The target is a DUF7674 domain-containing protein from a Gammaproteobacteria bacterium.

Target sequence: MITKEEMLNPVLVVSPDFSPVWNKLLNEHLSDGTLPVYVGLTELAKHISELHQNKRSDEIKEVFAIVEQWIAEGDSFVHEAATSGLLEDLQNINIVGAGISLQLKPYLLPETERWWENNLNAWLKWE

Starting minibinder: MSRAEKVRELGDEIVEAFKRGKSYFEILALFMKIVRKNPGNFKAISKYTTKQIKKEMPDNKIAAFLFKFMVRKGRKYLRDIGFDVDDDDDD

Co-folded model of the target and the binder:
């Protein structure tokens, strides 16, 4: 199973421009004794939005392949962080009217798409 | 500065970001930074800000909804980095 400590490493390989962002967060949290994954995933959501705006679709595909592994093969922390952390952040930018979230749907692999739709159905029931 | 005045000042900064139409990421980053620097005031800041959004932006249910998500993420974040933040019975 993919662990909290391992989950972001592949992202740094496929999308190296995220490394300075992640390293800054690590440096800011040196005294905290654990990895700042939830704020890291919020920054990853921002990074994915920027990749989309810059039309870097191959990198987006690679990142969502990793997200699929988090959802399918992650431990309970990784699974929750992927579905309730990252996917919700990506969806919430659509609520503010950015529209980017709908354009990300073609990148979603099967388990990611299933949880993306589960989140949206919960949101629609709130209305 | 009293604790109450500090809580009000920090919460008002978040409300102003919503009123100025800052992006989701900008507001969430602001909130995360505020609560990391003020973990003992997390609950007070969150409750004050929720109240002020409903008061100053009563027709903007989306802002109130999004801030609920931000509070839950802020709690997970603070616990993730080692702060003892009690469960909230947010109403």
């Amino acid at each position: 199973m993919i662990t909290k400590e391992e989950m972001l490493n592949p992202v740094l390989v496929v999308s190296p421009d995220f490394s300075p962002v992640w390293n800054k967060l690590l440096n800011e949290h040196l005294s905290d004794g654990t990895l700042p994954v939830y704020v890291g995933l919020t920054e990853l959501a921002k990074h994915i939005s920027e990749l989309h705006q810059n039309k870097r679709s191959d990198e987006i595909k690679e990142v969502f392949a990793i997200v699929e592994q988090w959802i399918a093969e992650g431990d309970s922390f990784v699974h929750e962080a992927a579905t309730s952390g990252l996917l919700e952040d990506l969806q919430n930018i659509n609520i503010v009217g950015a529209g980017i979230s709908l354009q990300l749907k073609p990148y979603l692999l099967p388990e990611t798409e299933r949880w993306w739709e589960n989140n949206l159905n919960a949101w629609l029931k709130w209305e | 500065m009293s604790r109450a005045e500090k809580v009000r000042e920090l919460g008002d900064e978040i409300v102003e970001a919503f009123k100025r139409g800052k992006s989701y990421f900008e507001i969430l980053a602001l909130f995360m930074k505020i609560v990391r620097k003020n973990p003992g005031n997390f609950k007070a800041i969150s409750k004050y800000t929720t109240k002020q959004i409903k008061k100053e932006m009563p027709d903007n249910k989306i802002a109130a909804f999004l801030f609920k998500f931000m509070v839950r993420k802020g709690r997970k974040y603070l616990r993730d980095i080692g702060f003892d933040v009690d469960d909230d019975d947010d109403d």

Every structure and every change in binding described here is a prediction, not a measurement.

We begin with three mutations in the binder: Y to R at position 24, K to G at position 73 and K to R at position 76. The variant is predicted to bind much worse. On helix 2, Y24 hydrogen bonds to the target's D89 and N92, while on helix 4, K73 and K76 form salt bridges with the target's D89 and E80, respectively. The variant cannot be placed reliably, but glycine is a natural suspect, since it removes a charge and tends to loosen a helix.

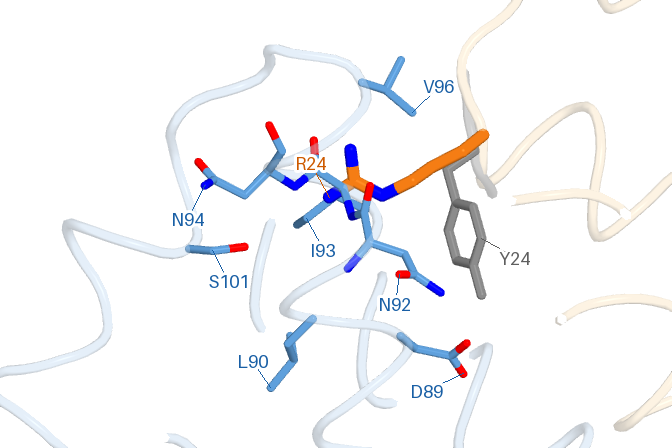
Y to R at position 24, overlaid on the earlier pose, with the old side chain gray, the new one orange and target residues, including D89 and N92, blue. Throughout, dashed lines are the polar contacts of just the one model drawn; a bond that most other predictions lack is treated as absent in the text.

Back on the starting design, we try F to N at position 69 and D to M at position 80. The modelled interface deteriorates sharply. The original F69 rests against the target's E88, and D80 pairs with the target's K4 while hydrogen bonding to the backbone of its V37 and Y38. Methionine is poorly equipped for either polar role, although the new contacts are too uncertain to read.

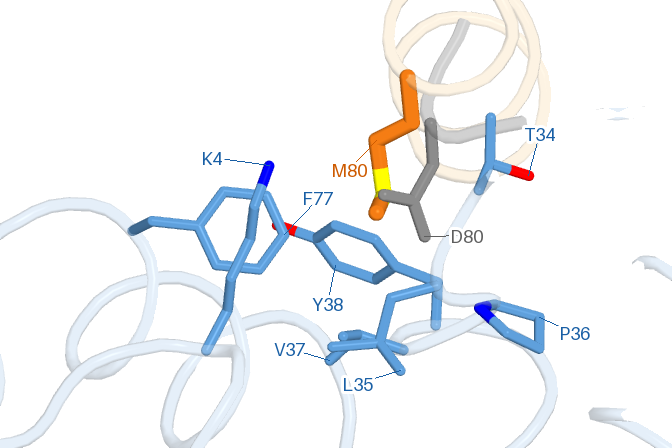
D to M at position 80, near the target's K4, V37 and Y38.

Next come L to Y at position 28 and L to W at position 66, a pair predicted to be harmful. L28 lies against the target's T42, and L66 against its N92 and I95. Larger rings may crowd these spots, but we have no trustworthy pose to check.

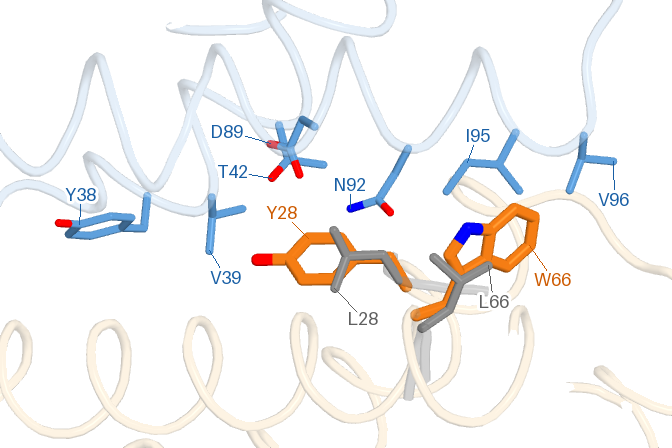
L to Y at position 28 and L to W at position 66, with the target's T42, N92 and I95.

Now take F to L at position 25, on helix 2. This is predicted to bind better. Leucine keeps the ring's contacts with the target's A45, K46 and I93, and trades T42 for D89. Elsewhere, the binder's K73 settles against the target's G85. A smaller hydrophobic side chain seems to fit this patch more comfortably, and the variant becomes the best design so far.

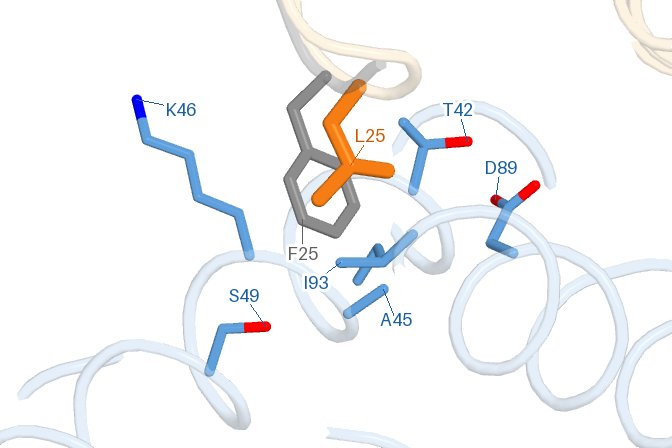
F to L at position 25, among the target's A45, K46, D89 and I93.

To that design we add Y to H at position 24, L to Y at position 25 and D to N at position 80. Predicted binding is far worse. A bulky ring returns to position 25, position 24 gets a shorter reach toward the target's D89 and N92, and position 80 loses the charge that pairs with the target's K4. With no dependable pose, any of these could be responsible.

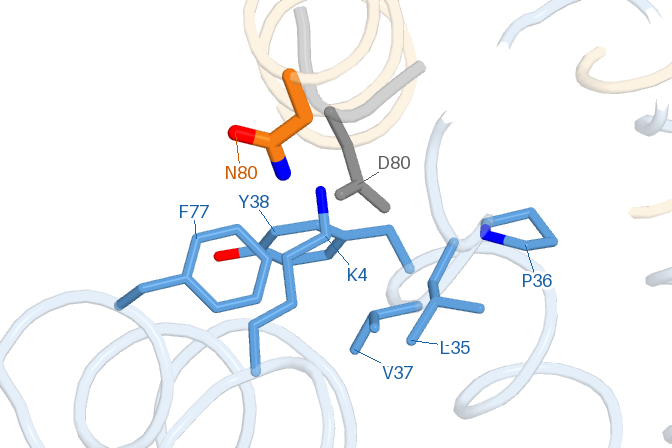
D to N at position 80, overlaid on the earlier pose beside the target's K4, V37 and Y38.

The next step, K to S at position 76, is predicted to be harmful. Serine still touches the target's Y38, but the salt bridge to the target's E80 disappears. Farther away, the binder's R36 loses its hydrogen bond to the backbone of the target's E28. Since this mutation comes alone, it suggests that lysine's reach and charge are useful here.

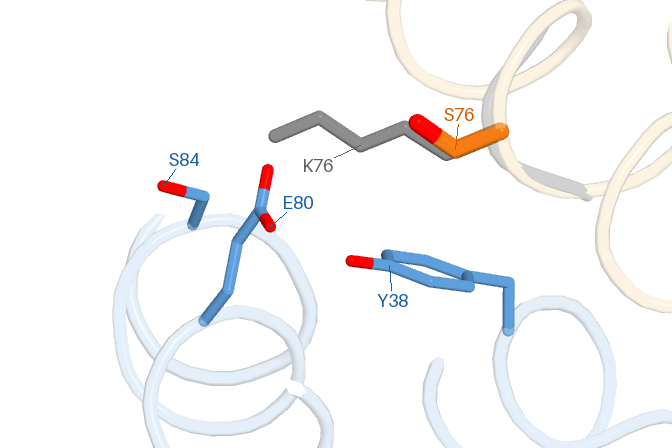
K to S at position 76, with the target's Y38, E80 and S84.

What about L to Y at position 28 by itself? The modelled interface deteriorates. Tyrosine stays against the target's T42 and even adds a hydrogen bond to it. However, the binder's L25, K73 and I81 lose contacts with the target's A45, E88 and H29, respectively. The larger ring may buy its local bond at the expense of the wider fit.

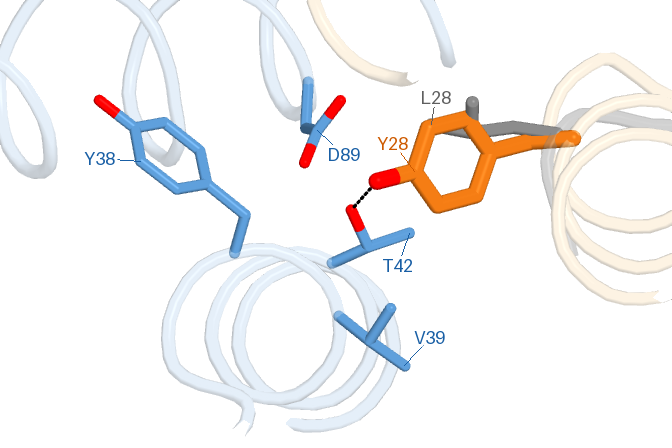
L to Y at position 28, beside the target's V39 and T42.

We turn to helix 4, with I to T at position 62, K to Q at position 76 and Y to W at position 77. Together they are predicted to be very harmful. In the best design so far, I62 touches the target's I95, K76 pairs with its E80, and Y77 hydrogen bonds to its H29. The mutations remove hydrophobic surface, a charge and the tyrosine hydroxyl, but the variant's placement is too uncertain to say which matters.

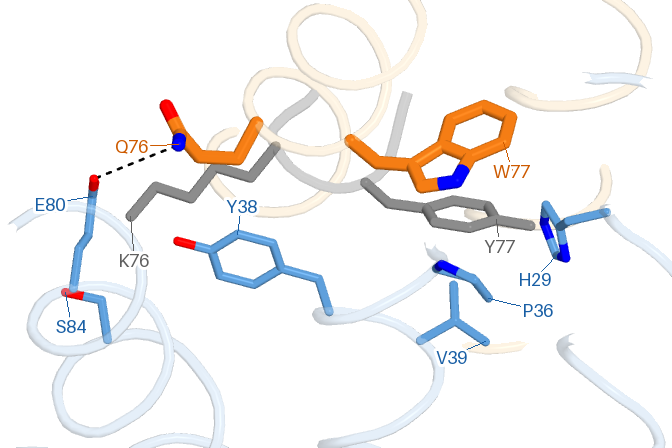
K to Q at position 76 and Y to W at position 77, with the target's H29, Y38 and E80.

With K to L at position 61 and D to Y at position 80, the design is predicted to bind much worse. No reliable pose emerges. K61 has no lasting contact with the target, so suspicion falls on position 80, where a large neutral ring replaces the acid facing the target's K4.

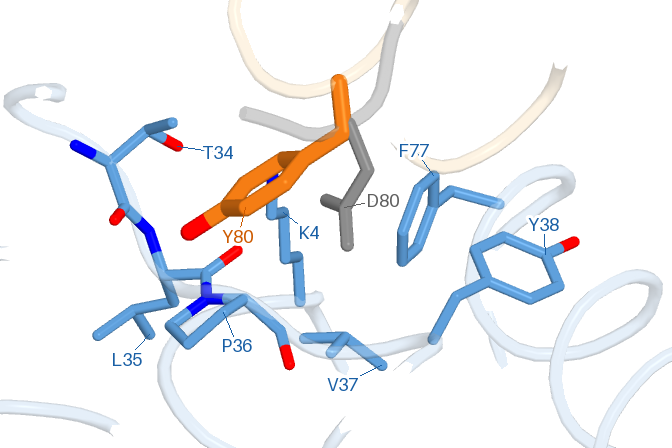
D to Y at position 80, overlaid on the earlier pose near the target's K4, Y38 and F77.

Then we combine R to N at position 36, K to D at position 76 and D to Q at position 80. The modelled interface deteriorates badly. The original residues form salt bridges with the target's D32, E80 and K4, respectively. The new arrangement is unresolved, but neutralizing positions 36 and 80 and reversing the charge at 76 probably spoils the electrostatic match.

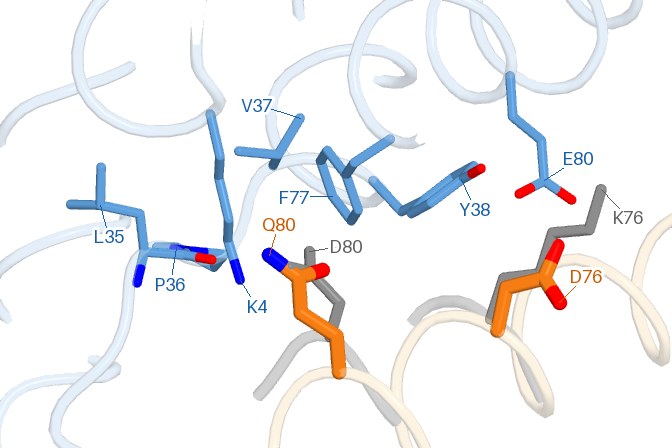
D to Q at position 80 and K to D at position 76, overlaid on the earlier pose with the target's K4, Y38 and E80.

Next we make M to A at position 70 and D to E at position 80. The modelled interface improves greatly. The binder's new E80 keeps the salt bridge to the target's K4 and the hydrogen bonds to the backbone of V37 and Y38, and now also lies against the target's K4 and P36. The binder's F69 gains contact with the target's N92. The same charge on a longer side chain is an appealing explanation, though position 70, which makes no steady contact before or after, could help indirectly. Both mutations join L25 in the best design so far.

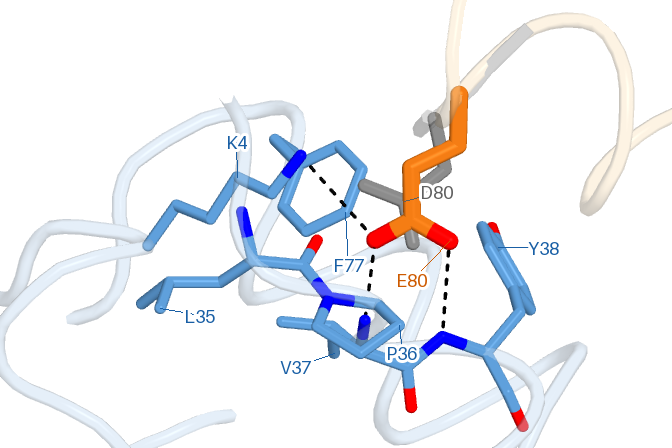
D to E at position 80, with the target's K4, P36, V37 and Y38.

From there we try M to Y at position 32, K to T at position 76 and E to A at position 80. The result is predicted to bind far worse. Position 32 still touches the target's V39, and position 76 its Y38, but threonine gives up the salt bridge to the target's E80. Alanine retains only the contact with the target's F77, losing K4 and the backbone hydrogen bonds. Those missing polar interactions are the likeliest cause.

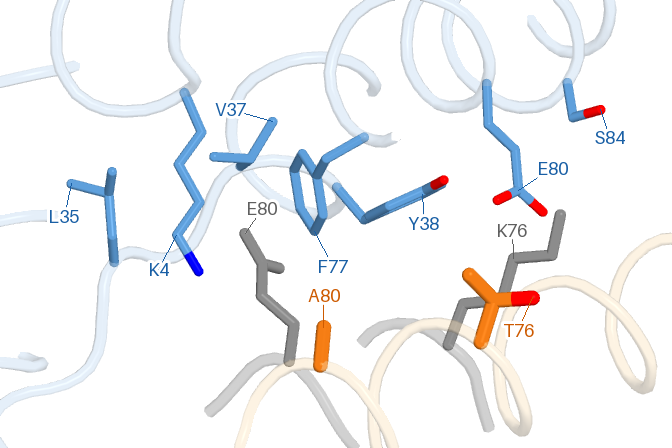
E to A at position 80 and K to T at position 76, with the target's K4, Y38, F77 and E80.

Another step brings A to S at position 29, P to K at position 58 and F to K at position 65. The set is predicted to be helpful. Where alanine made no steady contact, S29 hydrogen bonds to the target's K46. K65 gives up phenylalanine's contact with the target's I95, but lies along its W123 and W126 and hydrogen bonds to their backbone, a good use of lysine's hydrocarbon stem and polar tip. Position 58, in a loop, still has no lasting contact. We cannot divide the credit, and all three are carried forward.

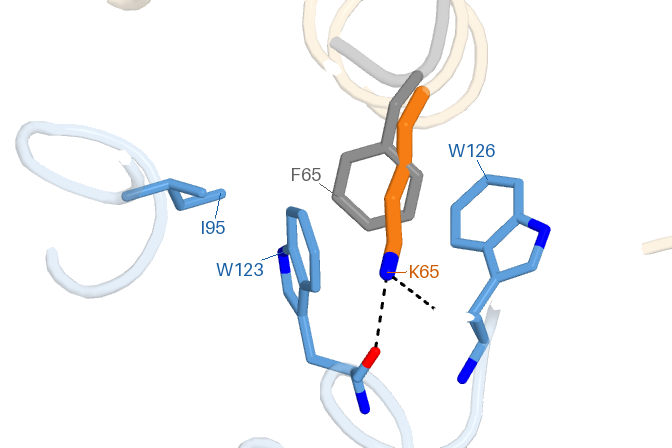
F to K at position 65, with the target's I95, W123 and W126.

Now consider Y to L at position 77, alone. It is predicted to be very harmful. Leucine keeps contact with the target's V39 but loses both the packing and the hydrogen bond with its H29. The binder's K65 also loses its hydrogen bonds to the target backbone. Tyrosine's ring and hydroxyl appear to help seat the whole of helix 4.

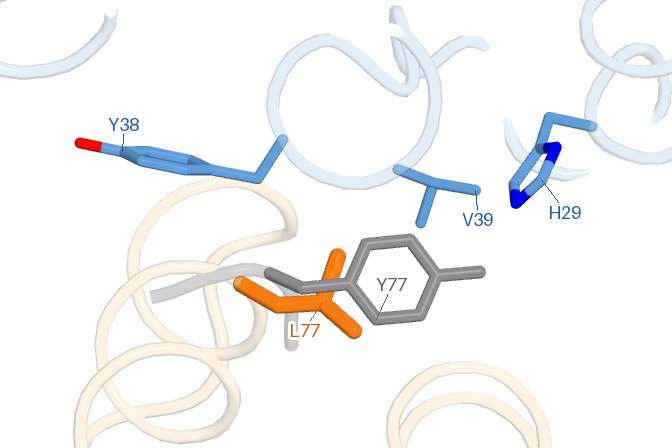
Y to L at position 77, with the target's H29, Y38 and V39.

We next test E to D at position 26, K to N at position 73 and K to S at position 76, and the modelled interface deteriorates severely. E26 has no regular partner on the target. K73, however, bridges to the target's E88 and D89 and hydrogen bonds to the backbone of its S84, while K76 pairs with its E80. The variant has no dependable pose, but taking both lysines away from this acidic stretch is a plausible cause.

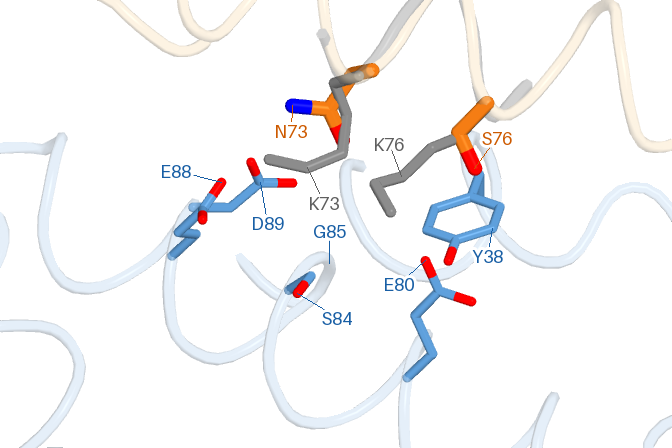
K to N at position 73 and K to S at position 76, overlaid on the earlier pose with the target's E80, E88 and D89.

R to L at position 36 and K to F at position 68 give a design predicted to bind much worse. Position 68 touches the target's W126 either way. L36, though, only grazes the target's H29, whereas arginine hydrogen bonds to it and to the backbone of E28, and forms a salt bridge with D32. The binder's I81 also loses the target's H29 and D32. The contacts point mainly to the missing arginine.

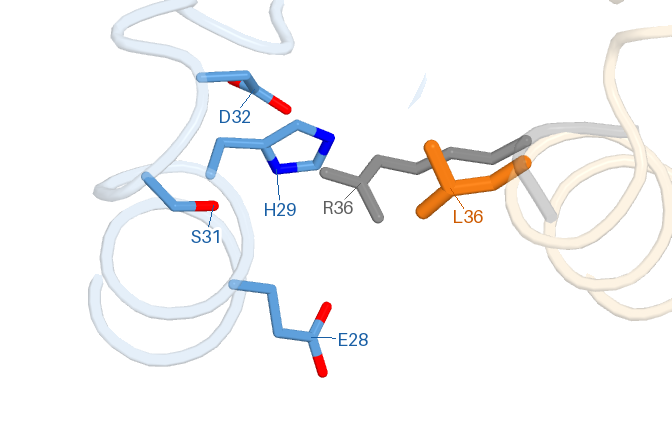
R to L at position 36, with the target's E28, H29 and D32.

Now we make L to I at position 66, R to K at position 72 and K to R at position 76. These are predicted to be harmful as a group. Position 66 shifts from the target's N92 to I95, and position 72 keeps its salt bridge to the target's E88. R76 still pairs with the target's E80 and adds a hydrogen bond to its S84. The binder's K73 leaves the target's Y38, but the contacts do not clearly explain this result.

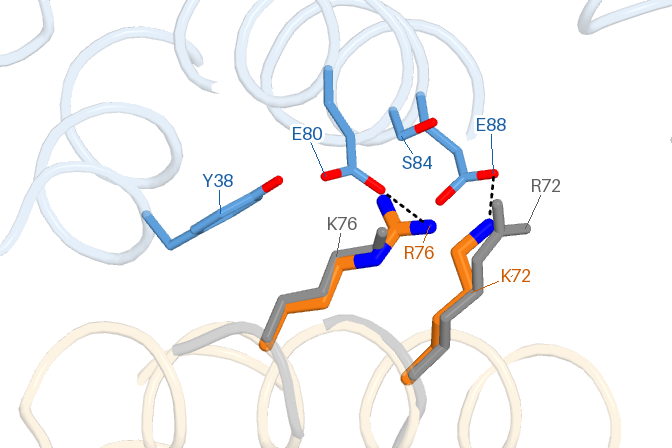
K to R at position 76 and R to K at position 72, with the target's E80, S84 and E88.

With K to W at position 65 and F to I at position 69, the modelled interface deteriorates. W65 loses lysine's hydrogen bonds to the target backbone and only brushes the target's N92 and W123. F69 rests against the target's E88, N92, W123 and W126, whereas isoleucine scarcely reaches E88 and N92. Hydrophobicity alone seems insufficient for this patch.

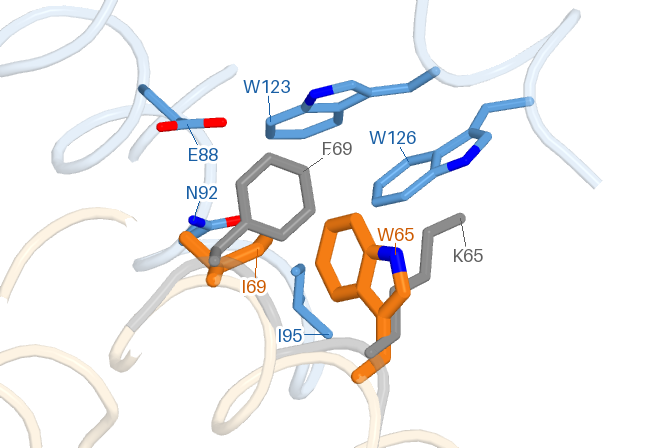
K to W at position 65 and F to I at position 69, with the target's E88, N92, W123 and W126.

The best design overall therefore carries L25, S29, K58, K65, A70 and E80, and is predicted to bind far better than the starting design.

Final sequence: MSRAEKVRELGDEIVEAFKRGKSYLEILSLFMKIVRKNPGNFKAISKYTTKQIKKEMKDNKIAAKLFKFAVRKGRKYLREIGFDVDDDDDD

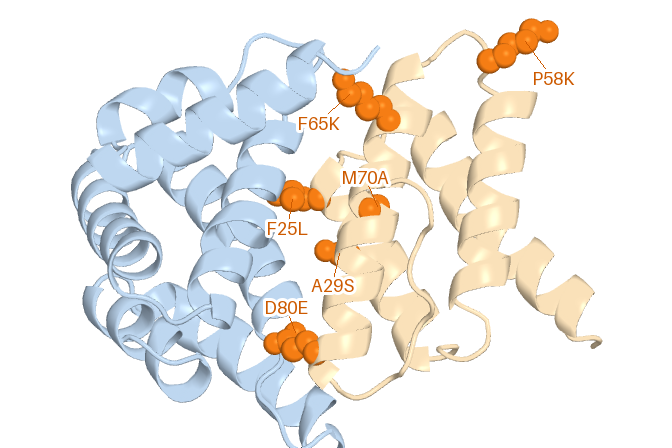
The final complex, with the target pale blue, the binder pale orange and the side chains that differ from the start as orange spheres.

So what does this target want? On the binder's helix 4, the predictions favor an acid at position 80, glutamate in the best design, to meet the target's K4 and the backbone of V37 and Y38. They favor tyrosine at 77 against the target's H29, and lysines at 73 and 76 facing its acidic E80, E88 and D89. Beside the target's W123 and W126, they favor lysine at 65 with phenylalanine at 69.

On helix 2, they favor leucines at 25 and 28, tyrosine at 24 against the target's D89 and N92, serine at 29 near its K46, and arginine at 36 reaching its E28, H29 and D32.

They argue against aromatic bulk at 25 or 28, a neutral residue at 80, leucine at 77, and removing the positive charge at 36, 73 or 76. The evidence is most direct at 25, 28, 76 and 77, where mutations are tested alone. The other preferences are inferred from combinations.